The target was a DUF469 domain-containing protein from Alteromonadales.

Target sequence: MNSTKNRRLRKKLYLDEFAMLGFEFSCTLNAKNSDDFDSLLSQLVDVVESRELSMGGGGDKTLFTAFICSDHRYKSATNEDLEAIIAWLDANEAIDNVTVGKLIDANYGI

Starting nanobody, numbered sequentially along the chain: QVQLQESGGGLVQAGGSLRVSCAASGRTFDINTMAWFRQAPGKEREFLAAMFEAGITNYGDSVRGRFTISRDYAKNSVDLQLDGLRPEDTAVYYCAAQEPGVYGRKPENFAYWGQGTQVTVSS

Computed backbone of the complex, before any changes:
């Protein structure tokens, strides 16, 4: 179905070809203390940023919940990005109870 | 209703190589991540490697750099290339698979298991 909105309006509203997809995940961060928690979080941010993604949200060590999307306007996270983040979480023994959602529209799907 | 069948195990000398394969059949859209584990006598099952649906891979620390997981689309299999084998790699090698949306590297995170294939590395 073609939109009746022109390209400028679609871009302003993040519609169609300008949509940004992302994904949510949650987990438990089993840090021993606040320094370990900060270190673990810093490592996660580094991995996310290494893929040109950004992360919003947070929590404490018992429930950490975040939303991941591209750090470039009008670009989407991919299933490959999702799998890379999950693989990193899975490989870290301090991280348990990983759950992840499907790719959804960051503006209209949340 | 998913069946996993390993093949390719055998006897090999230390320093040698072996390739084990896992074929999945049945309702294969009921699985997502496929992985390899091994179990030596008297030990718990050890995670070796995983292949995610979109092609991301994950490796256990003890085998990173020596073992390589890959997908063979012609055979519809997930294979593990075992290089630089040592006597301590002797074990039964198991293929496992997760249901969609399930994650984790522990045996309890995998719903489907093959019967295993023996790999024996002589000194």

All structures and outcomes here came from computational prediction, and none was measured in an assay.

Round 1 introduced R105T in the binder's CDR3, and the modeled complex suggested looser binding than for the starting design. Arginine had rested against D90 and A91 on a target helix, whereas threonine only grazed D90. The shorter side chain probably lacked the reach, so the starting sequence remained the working design.

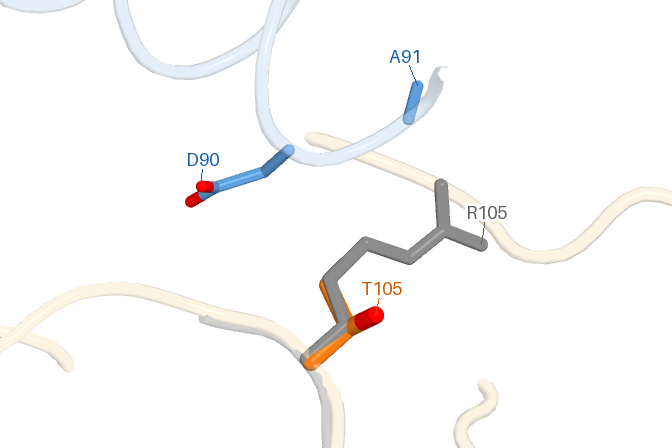
R105T near target D90 and A91, with the old side chain gray, the new one orange and target residues blue. Throughout, dashed lines are the polar contacts of just the one model drawn; some don't hold up in repeat predictions, and the text doesn't count them.

In round 2, the predicted effect of Y103K in CDR3 was a large reduction in binding. The tyrosine ring had lain against the target's hydrophobic I86 and V100. With lysine, the binder could not be placed reliably, leaving no new contacts to interpret. Tyrosine stayed.

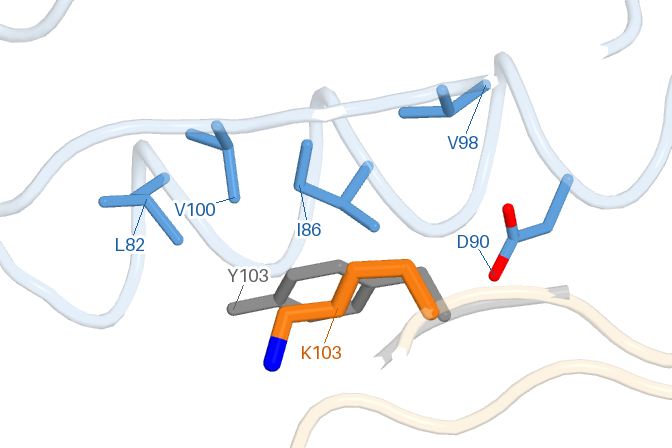
Y103K laid onto the earlier pose, near target I86, V98 and V100.

Carrying F52Y and I56T in CDR2, the round 3 binder was improved in predicted binding and became the working design. Y52 kept phenylalanine's contacts with target E83 and A87, gave up I86 and gained a hydrogen bond to D90. T56 left target E80 and A84 but added a hydrogen bond to E83 alongside its backbone one. Elsewhere, binder Y103 reached target V98, and binder N58 lost its packing against A87. Both new hydroxyls plausibly suited the acidic helix, though neither mutation could be credited alone.

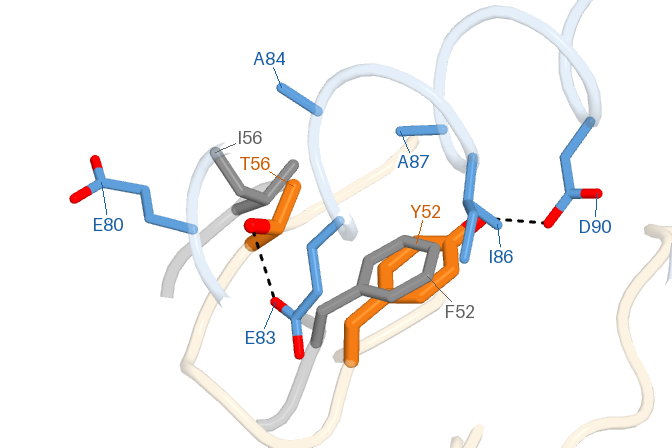
F52Y and I56T beside target E83, I86, A87 and D90.

Round 4 tested Y52D, which was predicted to bind far more loosely than the working design and was dropped. No dependable complex emerged. Aspartate removed the ring and would have put a negative charge near target E83 and D90, both likely penalties.

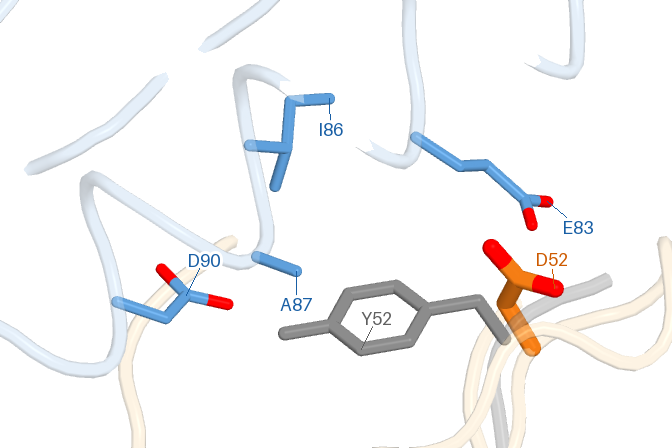
Y52D laid onto the earlier pose, near target E83, A87 and D90.

The round 5 model suggested that G101I in CDR3 tightened binding, and the mutation was carried forward. Glycine had offered only a backbone-to-backbone hydrogen bond with V100 in a target loop. Isoleucine preserved that bond and added side-chain contact with the same valine, probably burying more hydrophobic surface.

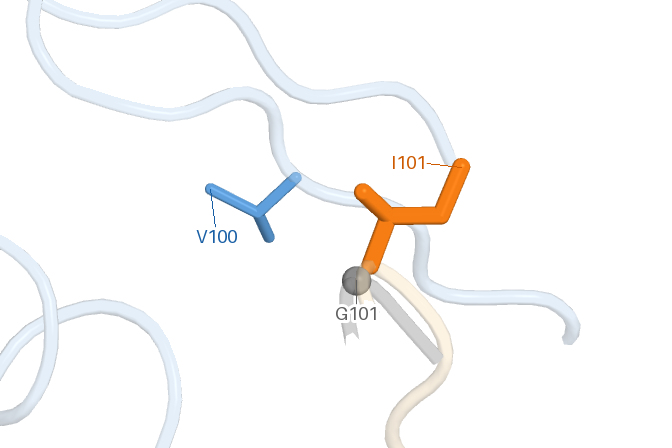
G101I beside target V100.

In round 6, the predicted effect of T56H with R105Q was a large reduction in binding, and neither was kept. H56 spread across target E83, A84 and A87 and retained the backbone bond to E83, but lost threonine's additional hydrogen bond. Q105 touched target D90 but no longer A91. Binder Y52 also lost a contact with target I86 that it had regained in the working design. Either mutation could have been responsible.

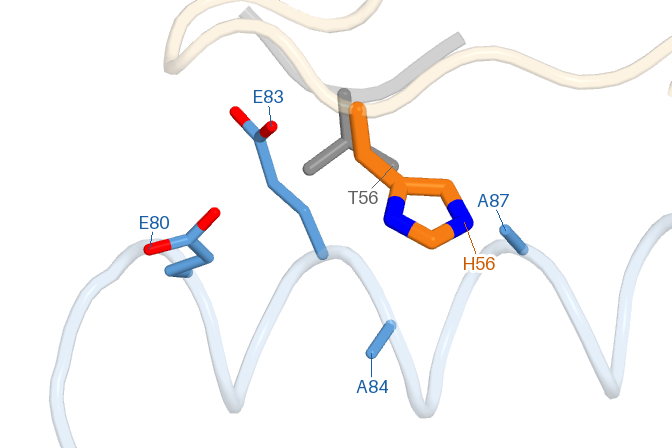
T56H near target E80, E83, A84 and A87.

With V102A in CDR3, the round 7 binder was greatly impaired in predicted binding and was set aside. Valine had only brushed target V98, alanine made no lasting contact, and binder Y52 lost I86. Such small changes explained the result poorly, although valine may have helped shape the binder's loop.

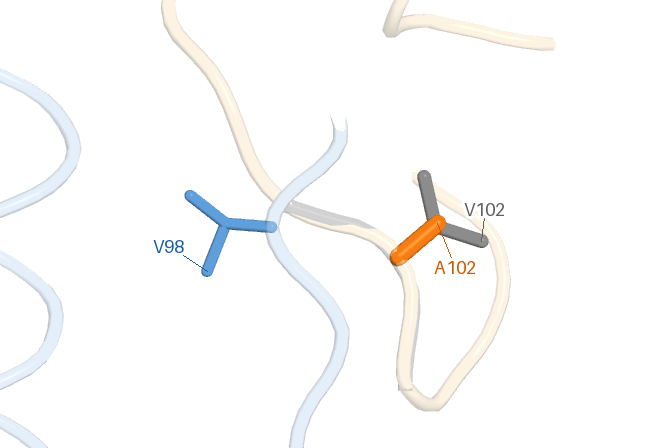
V102A near target V98.

Round 8 brought Y103E, which was expected to bind far more loosely and was rejected. Glutamate kept tyrosine's contacts with target I86, V98 and V100, including a backbone bond with V98, but placed its negative charge near target D90. Binder Y52 lost I86, and binder I101 lost its backbone bond with V100. Repulsion from D90 was a plausible cause.

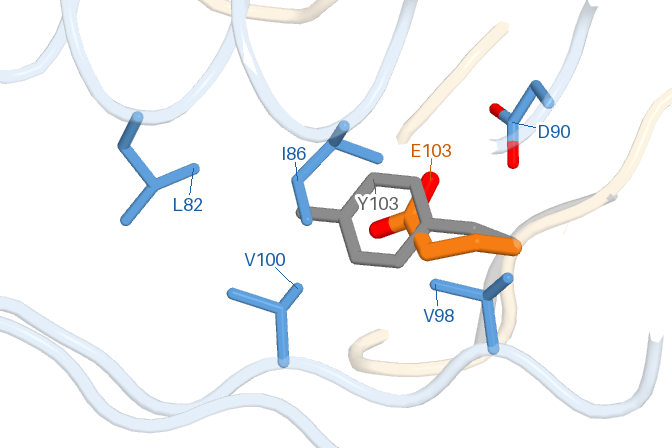
Y103E among target I86, D90, V98 and V100.

In round 9, modeling suggested that N58G in CDR2 loosened binding. Asparagine had formed a hydrogen bond to the backbone of target A87, while glycine made no persistent contact. That polar link appeared useful, and N58 was retained.

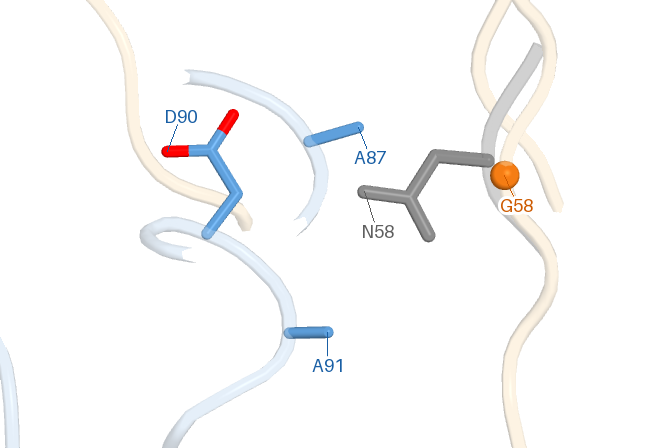
N58G near target A87, D90 and A91.

The predicted effect of G55K, made in CDR2 in round 10, was a reduction in binding, so glycine stayed. Lysine kept the backbone hydrogen bond to target E83 and added nothing. The contacts did not explain the loss, but glycine can adopt backbone angles that strain other residues, and this loop may have needed them.

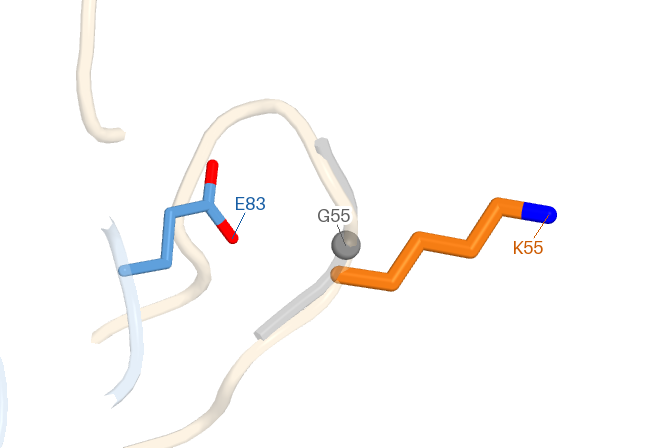
G55K beside target E83.

Bearing Y52L, the round 11 binder was severely impaired in predicted binding and was discarded. Tyrosine had covered target E83, I86 and A87 and bonded to D90, whereas leucine yielded no trustworthy arrangement. Since aspartate had also fared badly and phenylalanine had been tolerated, the position seemed to need an aromatic ring.

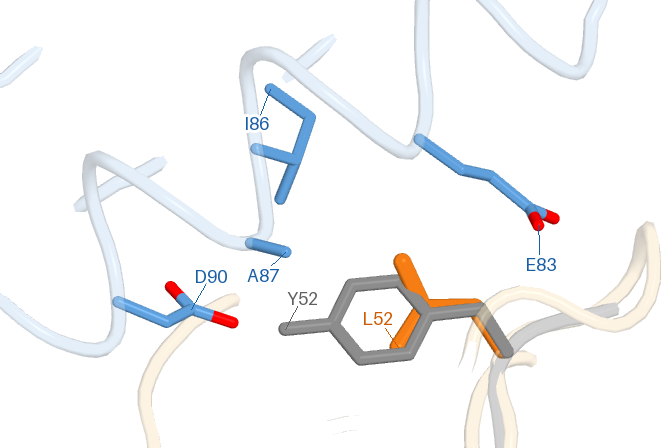
Y52L laid onto the earlier pose, near target E83, I86, A87 and D90.

Round 12 returned to Y103K, which was predicted to bind more tightly than the working design and was adopted. Lysine's long hydrocarbon stem preserved the contacts with target I86, V98 and V100, and the backbone bond with V98 remained. Binder I101 gained contact with target T99, while binder Y52 lost I86. A positive charge may have suited nearby target D90, although no salt bridge appeared. The same mutation had been very costly in round 2, so its benefit apparently depended on one or more of F52Y, I56T and G101I.

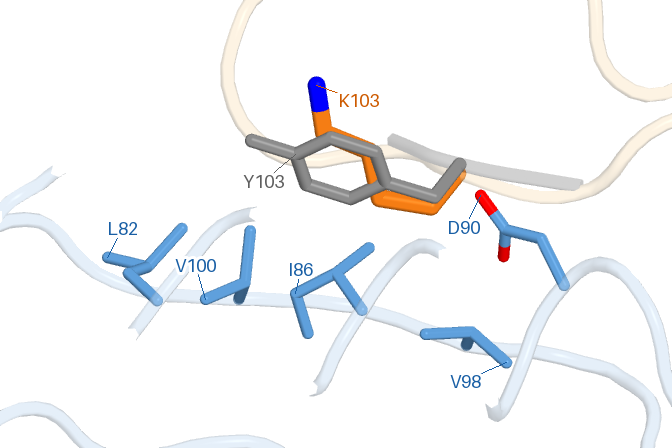
Y103K among target I86, D90, V98 and V100.

The round 13 prediction suggested that V102I greatly loosened binding, and it was not kept. Valine's light touch on target V98 gave way to an uncertain complex. With both a smaller and a larger side chain disfavored, this position probably demanded a close fit in size.

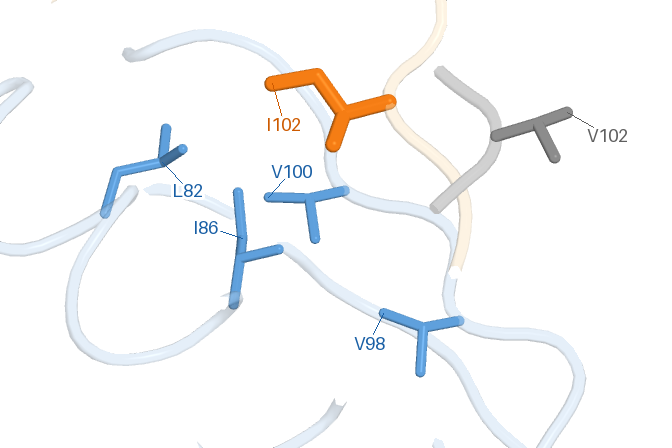
V102I near target L82, I86, V98 and V100.

In round 14, the computed effect of E53Y in CDR2 with G104N in CDR3 was a large reduction in binding, and both were dropped. Binder E53 and G104 had made backbone hydrogen bonds to target E83 and D90, respectively. The variant had no reliable placement. Added bulk might have disturbed either bond, but the two effects could not be separated.

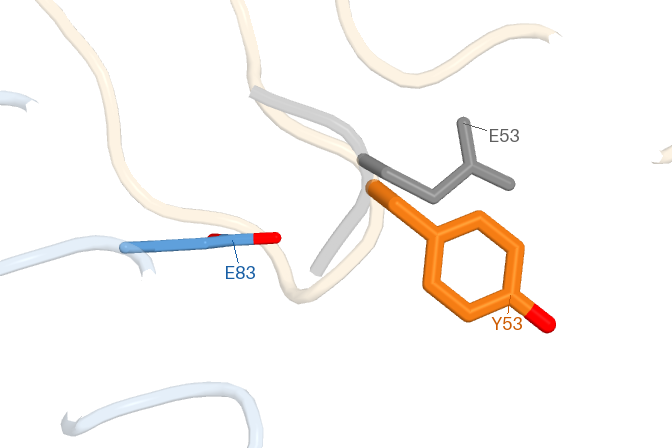
E53Y beside target E83.

Carrying G55D, the round 15 binder was greatly impaired in predicted binding and was rejected. Glycine had bonded to target E83 through its backbone, and with aspartate the model found no convincing complex. Repulsion from E83 may have added to the cost of losing glycine.

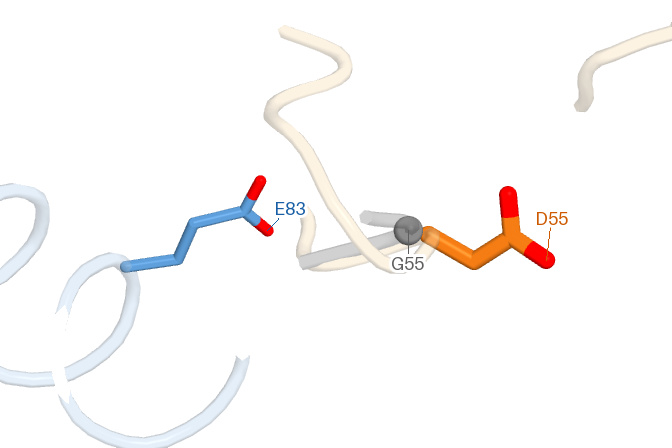
G55D laid onto the earlier pose, near target E83.

Round 16 combined G55D with I101F, and the pair was expected to bind far more loosely, so neither was kept. Binder I101 had touched target T99 and shared a backbone bond with V100, but the variant's position was too uncertain for comparison. Because G55D alone had done as much, the round revealed little about phenylalanine.

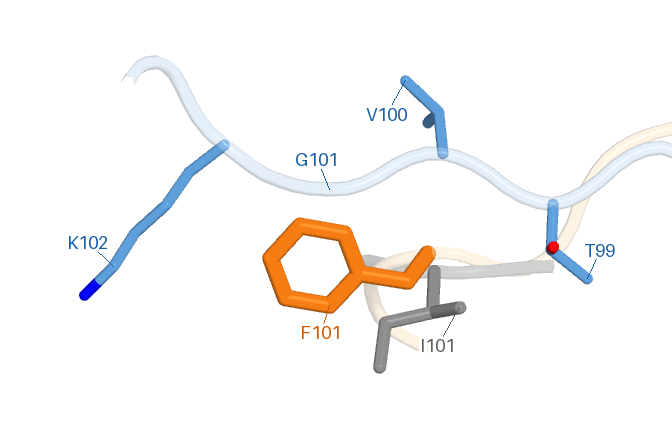
I101F laid onto the earlier pose, near target T99 and V100.

The round 17 model suggested that G55S greatly loosened binding, and glycine again stayed. Even small, neutral serine gave no credible complex in which to check the bond to target E83. Positive, negative and neutral replacements had all done worse, pointing to a need for glycine's backbone freedom.

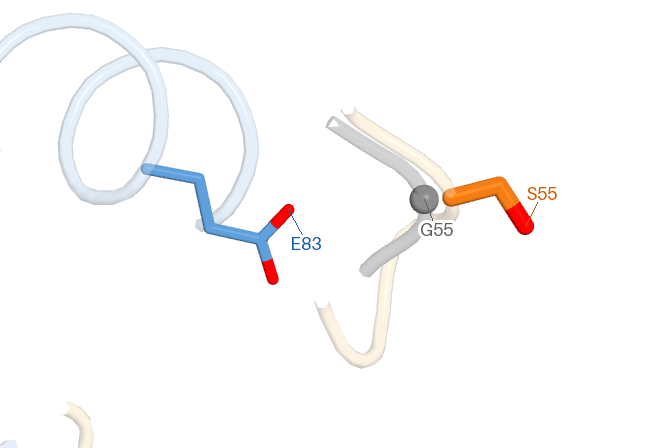
G55S beside target E83.

In round 18, the predicted effect of R105T on the working design was a large reduction in binding, and arginine was retained. Threonine touched target D90 but lost A91, and the interface shifted. Binder I101 lost its contact with T99 and its bond with V100, while binder N58 traded its hydrogen bond to A87 for simple contact. Binder G104 gained a backbone bond with target V98, but binder D61 approached the like-charged target E93. Arginine's length and charge probably helped hold the binder in place.

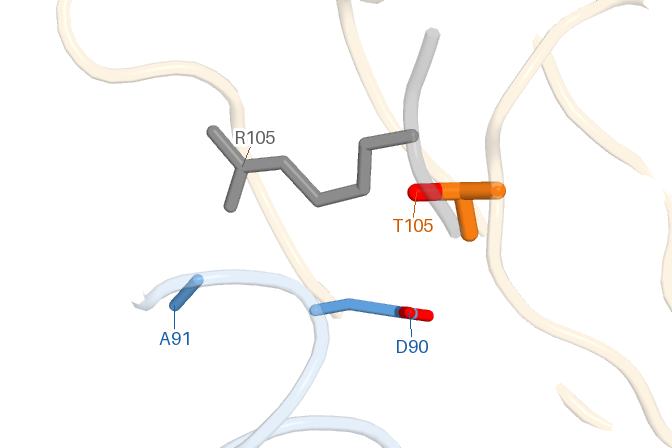
R105T near target D90 and A91.

The best design was the round 12 binder, carrying F52Y, I56T, G101I and Y103K. Its complex was modeled with confidence, and its predicted binding was far better than at the start.

Final sequence: QVQLQESGGGLVQAGGSLRVSCAASGRTFDINTMAWFRQAPGKEREFLAAMYEAGTTNYGDSVRGRFTISRDYAKNSVDLQLDGLRPEDTAVYYCAAQEPIVKGRKPENFAYWGQGTQVTVSS

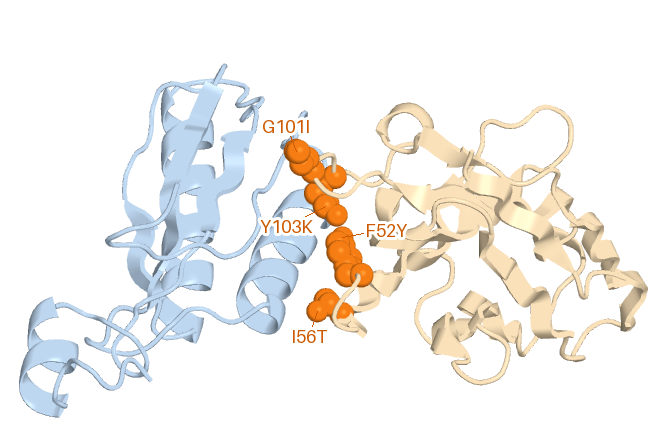
The whole final complex, with the target pale blue, the binder pale orange and the mutated side chains as orange spheres.

The predictions favored a binder that gripped both the target's acidic helix and the neighboring loop. On the helix, target E83 took backbone hydrogen bonds from binder residues 53 to 56, with glycine preferred at 55. An aromatic ring at binder position 52 covered target A87, and the hydroxyl-bearing pair Y52 and T56 bonded to D90 and E83. Binder N58 held the backbone of A87, G104 bonded to D90, and the long R105 spanned D90 and A91.

Along the target loop from V98 to V100, the models favored backbone pairing supported by hydrophobic contact. That meant isoleucine at binder position 101, valine at 102, and a side chain at 103 long enough to cover target I86, V98 and V100. Lysine was preferred there only after the other mutations were in place. Binder K106 kept a salt bridge with target D96, though it was never varied.

The predictions disfavored new acidic residues near target E83 or D90, any tested side chain at binder position 55, removal of the ring at 52, a change of size at 102, and shortening of N58 or R105.